Scientist: The target is a secreted protein, possibly just one domain of it: MVTMTARNPDAVEHTASPTVGAVMVDQRNGKVGVVMGHVGPYVQLRPPRGGREWDVPPEDVRPPTPTEELSAKVAVANRRWGR

The starting minibinder is: SDEEEAEEIIKFLLSLAREKKNFTPEDVEILKDFLEDVRRKMKRLMDKELFREFAKEIEKAKKIKDPSEFVNRLIEVAEKFKKKLREEYRRKKR

The two are predicted to dock like this:
Amino acid sequence: MVTMTARNPDAVEHTASPTVGAVMVDQRNGKVGVVMGHVGPYVQLRPPRGGREWDVPPEDVRPPTPTEELSAKVAVANRRWGR
Amino acid sequence: SDEEEAEEIIKFLLSLAREKKNFTPEDVEILKDFLEDVRRKMKRLMDKELFREFAKEIEKAKKIKDPSEFVNRLIEVAEKFKKKLREEYRRKKR
Repeated sequence: MVTMTARNPDAVEHTASPTVGAVMVDQRNGKVGVVMGHVGPYVQLRPPRGGREWDVPPEDVRPPTPTEELSAKVAVANRRWGR
Repeated sequence: SDEEEAEEIIKFLLSLAREKKNFTPEDVEILKDFLEDVRRKMKRLMDKELFREFAKEIEKAKKIKDPSEFVNRLIEVAEKFKKKLREEYRRKKR
């Protein structure tokens, strides 16, 4: 079977997730997380309010809406500064 | 130091308020809830007189219903107290 040619326009779409510290969403369940890094092929997210990290396939990571991002940043700050 | 931590919290507030051009009513409620947490932190970190001024301004800002007006007032309050904290820090470092 012959596969694709051409430039890789999809590469831009898939690079949005890897920056450590960014807020992202696991679109499988709607959970918002902070990128901690990668575990093998997976993006590792941490809950903004604290708790156990979990691993998300890169294709299931989406950027947050502005409101989701605001809520997450506030939660991270509260945890950092002792509530 | 407490002054440095308080200034970091103020700078964070400014970054949030300036990050978006448009704040929805939901965004405003998120910020108002956060301001309660900030007020409690500042009670620990600020000199008592400075805290009384800060708390008063925060409570006045929280009564504002219009999102744009609220955000503008929040920026004004944060800038004012950033300056006051820097003045306190410089005075103590003499």

All structures and binding effects here are computed predictions, not experimental measurements.

The first candidate makes the binder edits D27→Q + K41→I. In helix 2, D27 hydrogen-bonds to target T67 and touches target L70, while K41 lies against target W81. What happens?

Colleague: Predicted binding is stronger, and this becomes the working design. Q27 keeps the aspartate's contacts, and I41 meets target G82 as well as W81, though binder I30 loses target S71. Isoleucine may suit the tryptophan ring better than a charged lysine, but either edit could be responsible.

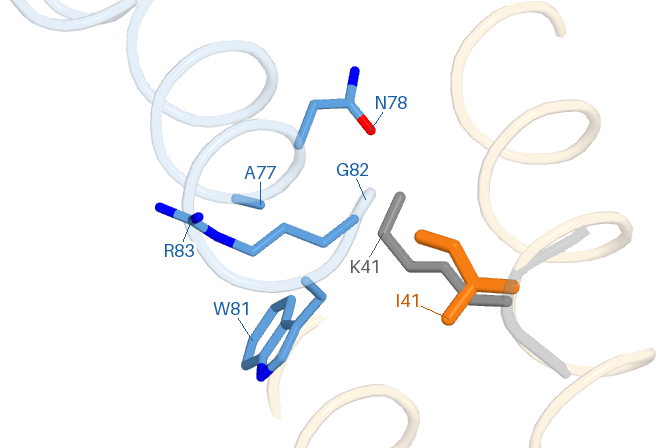
Binder K41→I near target W81 and G82, with the old side chain gray, the new one orange and target residues blue. The close-ups each come from a single predicted structure, whose polar contacts are dashed; only those that persist from model to model count as bonds in the text.

Scientist: What about E19→D + E26→M? Binder E19 forms a salt bridge with target K73 but sits near the like-charged target E69. Binder E26 touches target T67.

Colleague: Predicted affinity is about the same, so the working design stays. M26 still touches target T67, and the shorter D19 loses the bridge while remaining near target E69. That suggests the bridge contributes little.

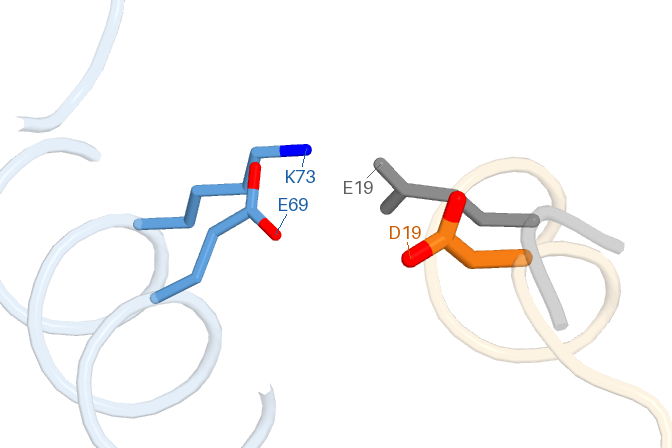
Binder E19→D beside target E69 and K73.

Scientist: Next is E5→I + I30→V. Binder E5, in helix 1, rests against target W81, and I30, in helix 2, against target L70.

Colleague: The calculation disfavors the pair, and it is dropped. I5 only grazes target W81, while V30 touches target L70 and S71. Reduced contact with the tryptophan or the smaller side chain at binder position 30 could explain it.

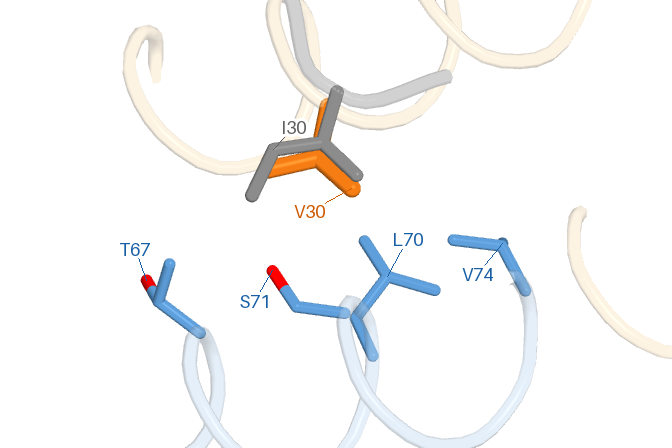
Binder I30→V among target T67, L70, S71 and V74.

Scientist: And E5→R + E8→V? Besides E5's contact with target W81, this involves E8's salt bridge from helix 1 to target R80.

Colleague: Predicted binding is weaker, so neither is kept. R5 has no lasting contact, and V8 just brushes target W81. Binder L16 loses target K73, and binder R44 loses its hydrogen bond to the target W81 backbone, although binder I30 regains target S71. Removing acidic side chains and adding a positive one probably suits this arginine-bearing end of the target poorly.

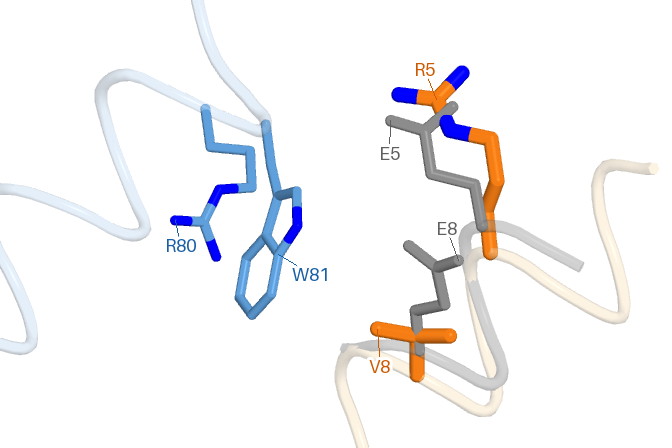
Binder E8→V and E5→R near target R80 and W81.

Scientist: How does E3→N + E7→L + D37→N fare? Binder E3 and E7, in helix 1, make no regular target contact. D37, in helix 2, touches and hydrogen-bonds to target N78.

Colleague: It is favored by the calculation, and all three edits enter the working design. N37 keeps the same contacts, N3 and L7 stay off the target, and binder I30 picks up target S71. A neutral amide may pair with target N78 at a lower cost in shedding water, and leucine may steady helix 1, but no edit is tested alone.

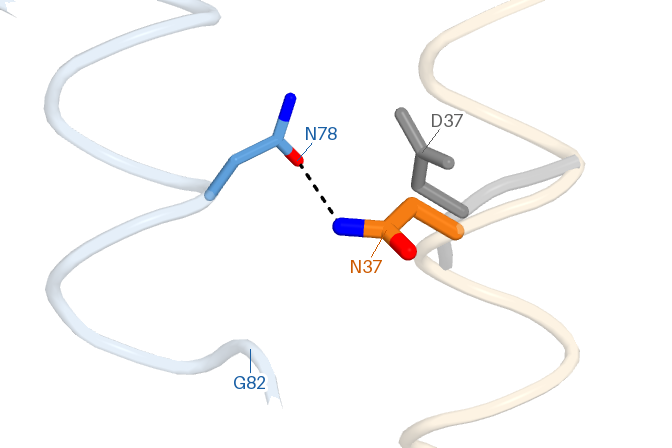
Binder D37→N near target N78 and G82.

Scientist: Consider E8→R + F12→Y in helix 1. Binder E8 pairs with target R80, and F12 nestles against target K73, A77 and W81.

Colleague: Predicted affinity is lower, and the working design stands. Y12 retains the ring's contacts and hydrogen-bonds to the target K73 backbone, but R8 puts a positive charge beside target R80. Binder E5 gains a hydrogen bond to target W81 as binder R44 loses its own. Turning attraction into repulsion is a plausible cause, though the tyrosine may also carry a cost.

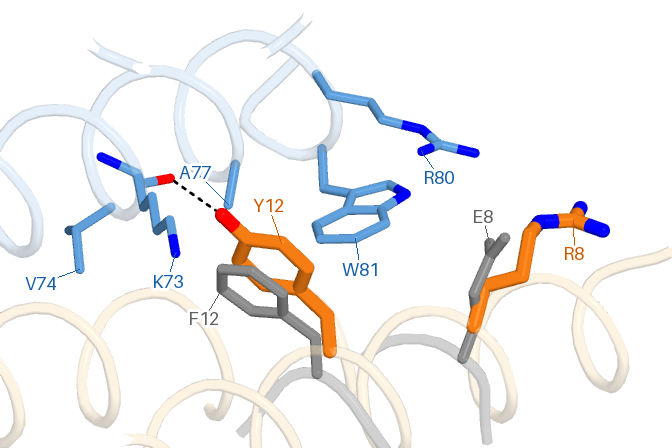
Binder F12→Y and E8→R with target K73, A77, R80 and W81.

Scientist: What of E5→V + L16→F + E19→D, all in helix 1? Binder E5 touches target W81, L16 lies against target L70 and K73, and E19 bridges to target K73.

Colleague: By the model, this candidate is less likely to bind, and it is set aside. V5 hardly reaches target W81, F16 keeps leucine's partners, and D19 loses contact. Since E19→D appeared in a neutral pair earlier, suspicion falls more on the short valine or the bulky phenylalanine.

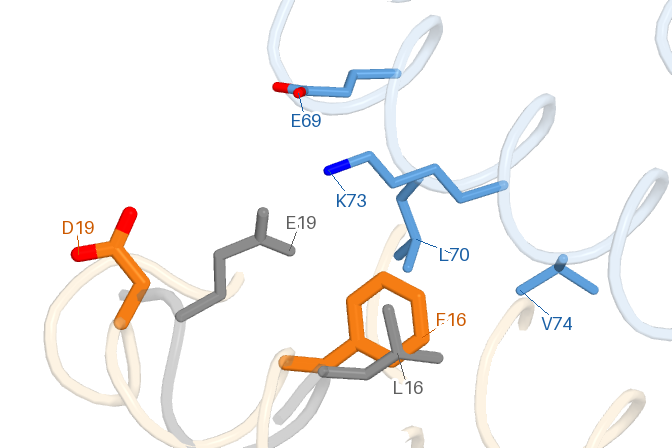
Binder L16→F and E19→D near target E69, L70 and K73.

Scientist: Then F23→P + I58→V + K93→R? Binder F23, in a loop, skims target L70. I58 in helix 3 and K93 in helix 4 are off the interface.

Colleague: Predicted binding is essentially unchanged, and nothing carries forward. None of the new residues holds a target contact. Binder K20 now touches target L70, and binder E19 is no longer close to target E69. The phenylalanine's glancing contact seems dispensable.

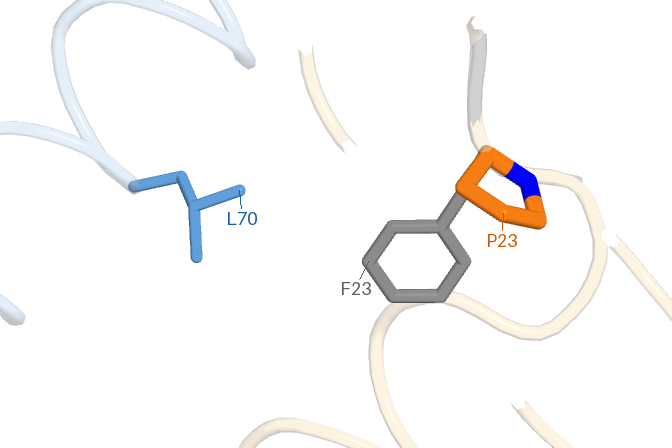
Binder F23→P near target L70.

Scientist: Suppose it is F23→P + A61→L, changing that same loop residue by target L70 along with a helix 3 alanine that has no target partner.

Colleague: The calculation has no real preference, so the working design remains. Neither P23 nor L61 engages the target, and binder K20 and E19 shift as before. Those shifts probably follow from the proline, which both candidates share.

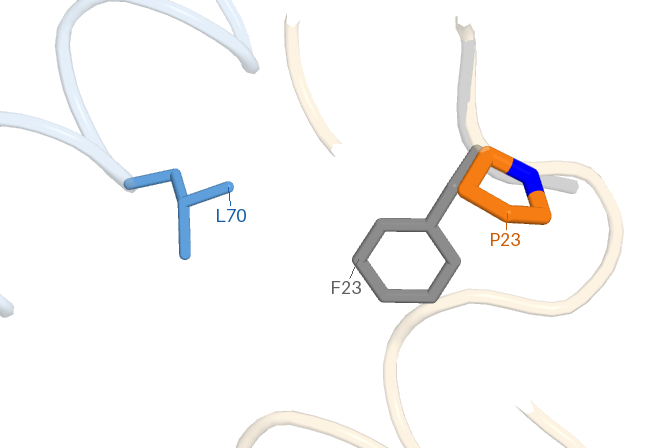
Binder F23→P with target L70 alongside.

Scientist: What comes of P25→E + K43→R + K82→R? Binder P25 and K43 are in helix 2, K82 is in helix 4, and none consistently meets the target.

Colleague: Predicted affinity stays about level, and the edits are left behind. The replacements also lie outside the interface, which is probably why they matter little.

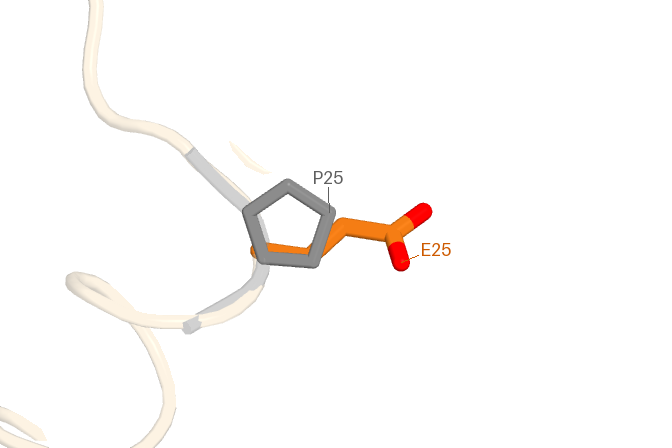
Binder P25→E, with no target residue near enough to draw.

Scientist: And K43→R + S68→K? Like K43, binder S68 in helix 4 has no regular target partner.

Colleague: The model finds it about as likely to bind, so it is not adopted. Neither new side chain engages the target, and the added positive charge appears to go unfelt.

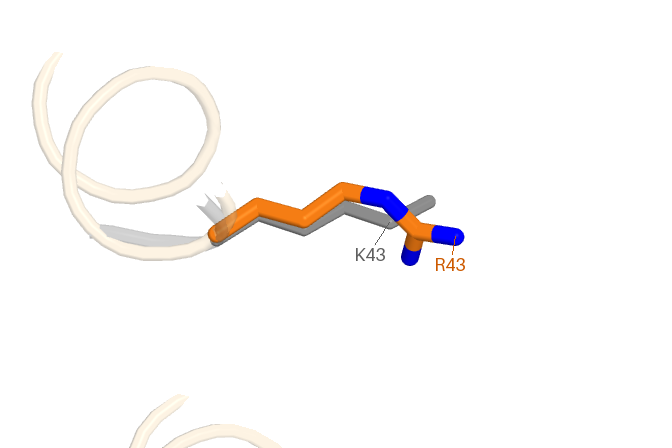
Binder K43→R, with no target residue in drawing range.

Scientist: K11→E + E36→S reverses a charge in helix 1 and removes one in helix 2. Neither original residue holds on to the target. Does it matter?

Colleague: Predicted binding is much the same, and the working design is retained. E11 and S36 find no target partner either. Even on the contacting helices, charge seems to matter little at positions outside the interface.

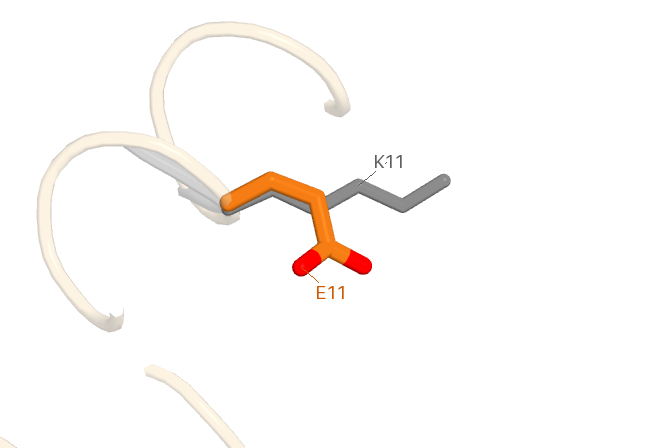
Binder K11→E, with no target residue close enough to show.

Scientist: How about K21→P + E29→K? Binder K21 is in the loop and E29 in helix 2, both without lasting target contact.

Colleague: The pair is neither favored nor disfavored by the calculation, and is not kept. P21 and K29 stay off the target, and the loop apparently accommodates a rigid proline here too.

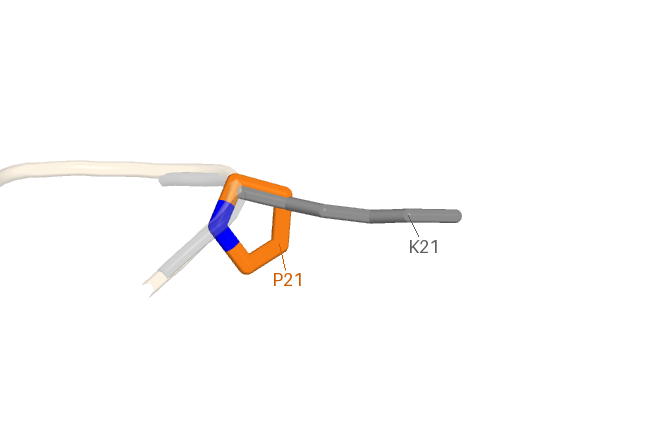
Binder K21→P, with no target residue nearby to draw.

Scientist: Next is E19→A + I41→L. Binder E19 bridges to target K73 near target E69, and I41 lies against target W81 and G82.

Colleague: There is no clear change in predicted affinity, so E19 and I41 stay. A19 loses contact, and L41 keeps target W81 but not G82. Binder K20 gains target P66, binder N37 fits less closely against target N78, and binder R44 loses its bond to the target backbone. Leucine may preserve what counts, a nonpolar surface against the tryptophan, while alanine removes a repulsion along with an attraction.

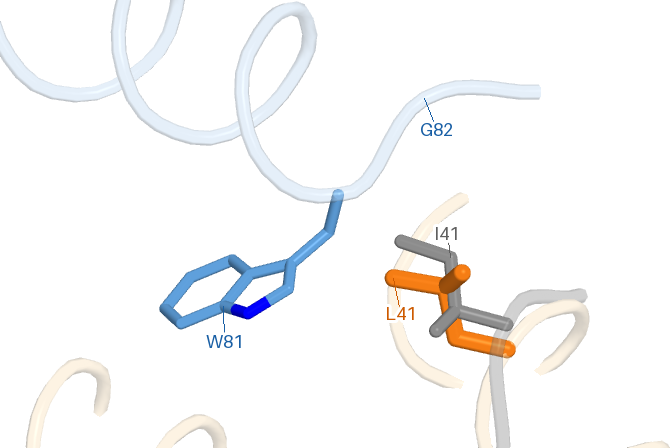
Binder I41→L beside target W81 and G82.

Scientist: What does F23→I + L31→I do? Binder F23 grazes target L70, while L31 in helix 2 sits against it.

Colleague: Predicted binding weakens, and both are discarded. I31 still meets target L70, but I23 does not. Binder I30 loses target S71, binder K20 gains target L70, binder E19 moves off target E69, and binder R40 hydrogen-bonds to the target R83 backbone. The contacts give no clear cause. Since proline is tolerated at binder position 23, I suspect I31, whose branch near the backbone may fit the helix less well.

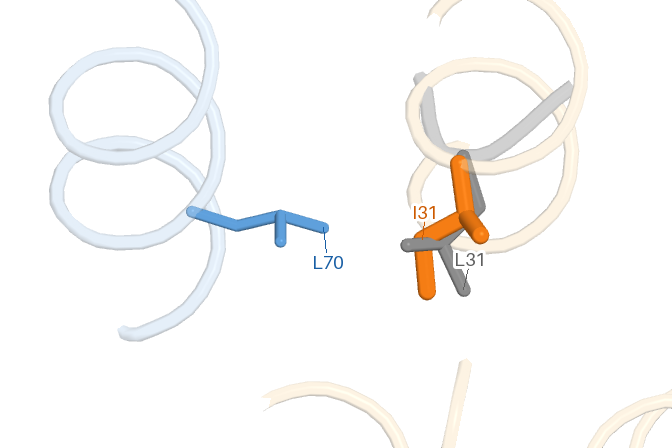
Binder L31→I against target L70.

Scientist: And R40→K + K92→E? Binder R40 in helix 2 only brushes target R83, and K92 in helix 4 is off the interface.

Colleague: By the model, binding is about equally likely, and the working design holds. Neither K40 nor E92 has a persistent contact, so the arginine's light touch probably adds little.

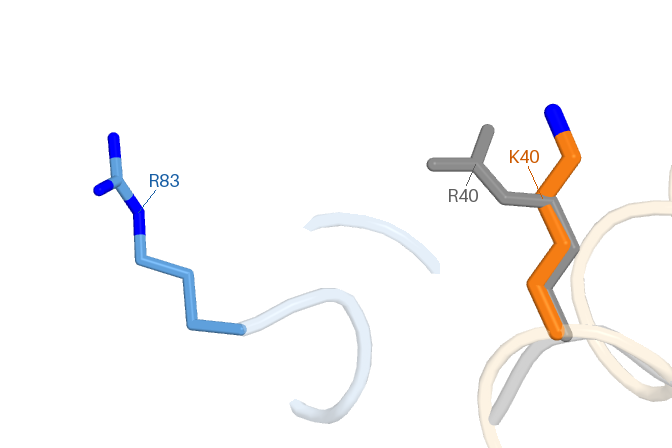
Binder R40→K near target R83.

Scientist: What about F34→K + I41→R, both in helix 2? Binder F34 covers target V74, A77 and N78, and I41 meets target W81 and G82.

Colleague: Predicted affinity is far lower, and the edits are dropped. The model cannot place the binder on the target reliably, so there are no new contacts to describe. Charged side chains probably suit this largely nonpolar surface badly. The starting design accommodates lysine at position 41, which points toward F34→K without isolating it.

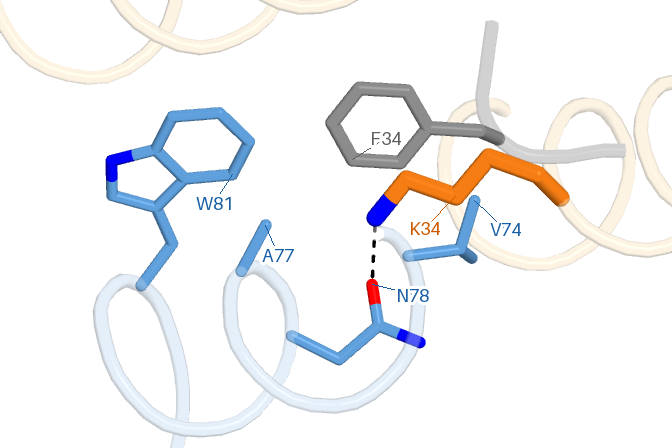
Binder F34→K with target V74, A77, N78 and W81.

Scientist: How does E19→A + Q27→D compare? Binder E19 pairs with target K73, while Q27 hydrogen-bonds to target T67 and rests against both it and target L70.

Colleague: It is disfavored by the calculation and not carried forward. A19 loses contact. D27 keeps the hydrogen bond and target L70 but no longer fits snugly against target T67. Binder I41 loses target G82, and binder K20 gains target P66. Because E19→A was part of a neutral pair, the likelier cause is the return to aspartate, which is shorter than glutamine and charged.

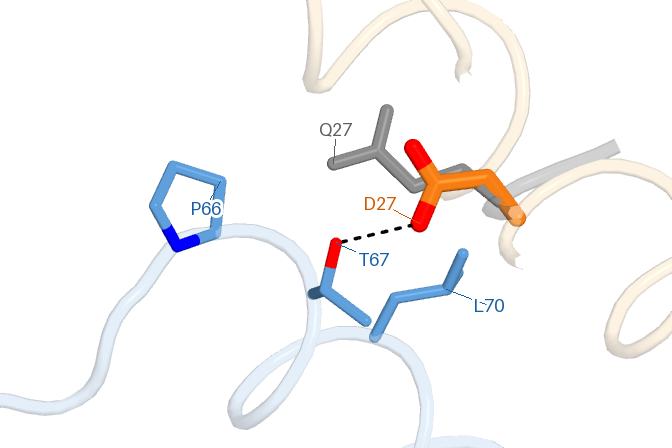
Binder Q27→D near target P66, T67 and L70.

Scientist: Which design comes out best overall?

Colleague: The working design carrying E3→N + E7→L + D27→Q + D37→N + K41→I. Its predicted binding is far stronger than the starting design's, and its interface is modelled with confidence.

Its sequence is: SDNEEALEIIKFLLSLAREKKNFTPEQVEILKDFLENVRRIMKRLMDKELFREFAKEIEKAKKIKDPSEFVNRLIEVAEKFKKKLREEYRRKKR

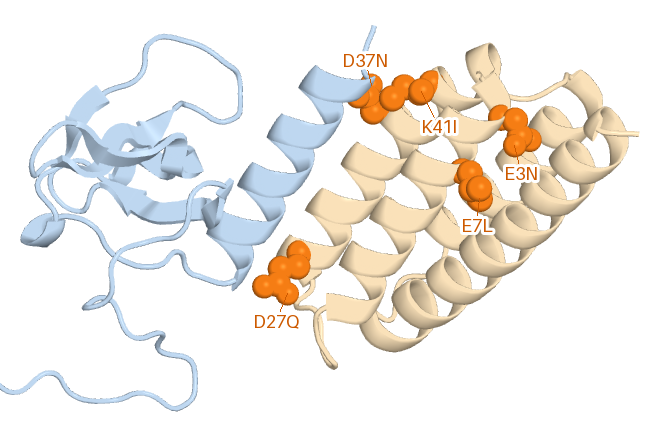
The whole final complex, with the target pale blue, the binder pale orange and side chains that differ from the start as orange spheres.

Scientist: So what does this target want from a binder?

Colleague: The predictions favor a nonpolar face, built from binder helices 1 and 2, along the target helix from L70 to W81. Binder L16, I30 and L31 gather around target L70, the rings of F12 and F34 cover the stretch around target A77, and I9, F12 and I41 meet target W81. Leucine also appears acceptable at binder position 41.

Around that face, the favored design uses neutral amides for hydrogen bonds, with binder Q27 at target T67 and N37 at target N78. It keeps glutamates at binder positions 5 and 8, next to target W81 and R80, and binder R44 bonds to the target backbone. Binder positions 19 and 23 and most tested sites off the interface look more forgiving.

The predictions argue against putting charge into the nonpolar face, especially at binder F34, and against replacing binder E5 or E8. They also suggest caution in reshaping binder L16, I30 or L31, even with other nonpolar residues. Every candidate combines edits, so these preferences for single positions remain inferences.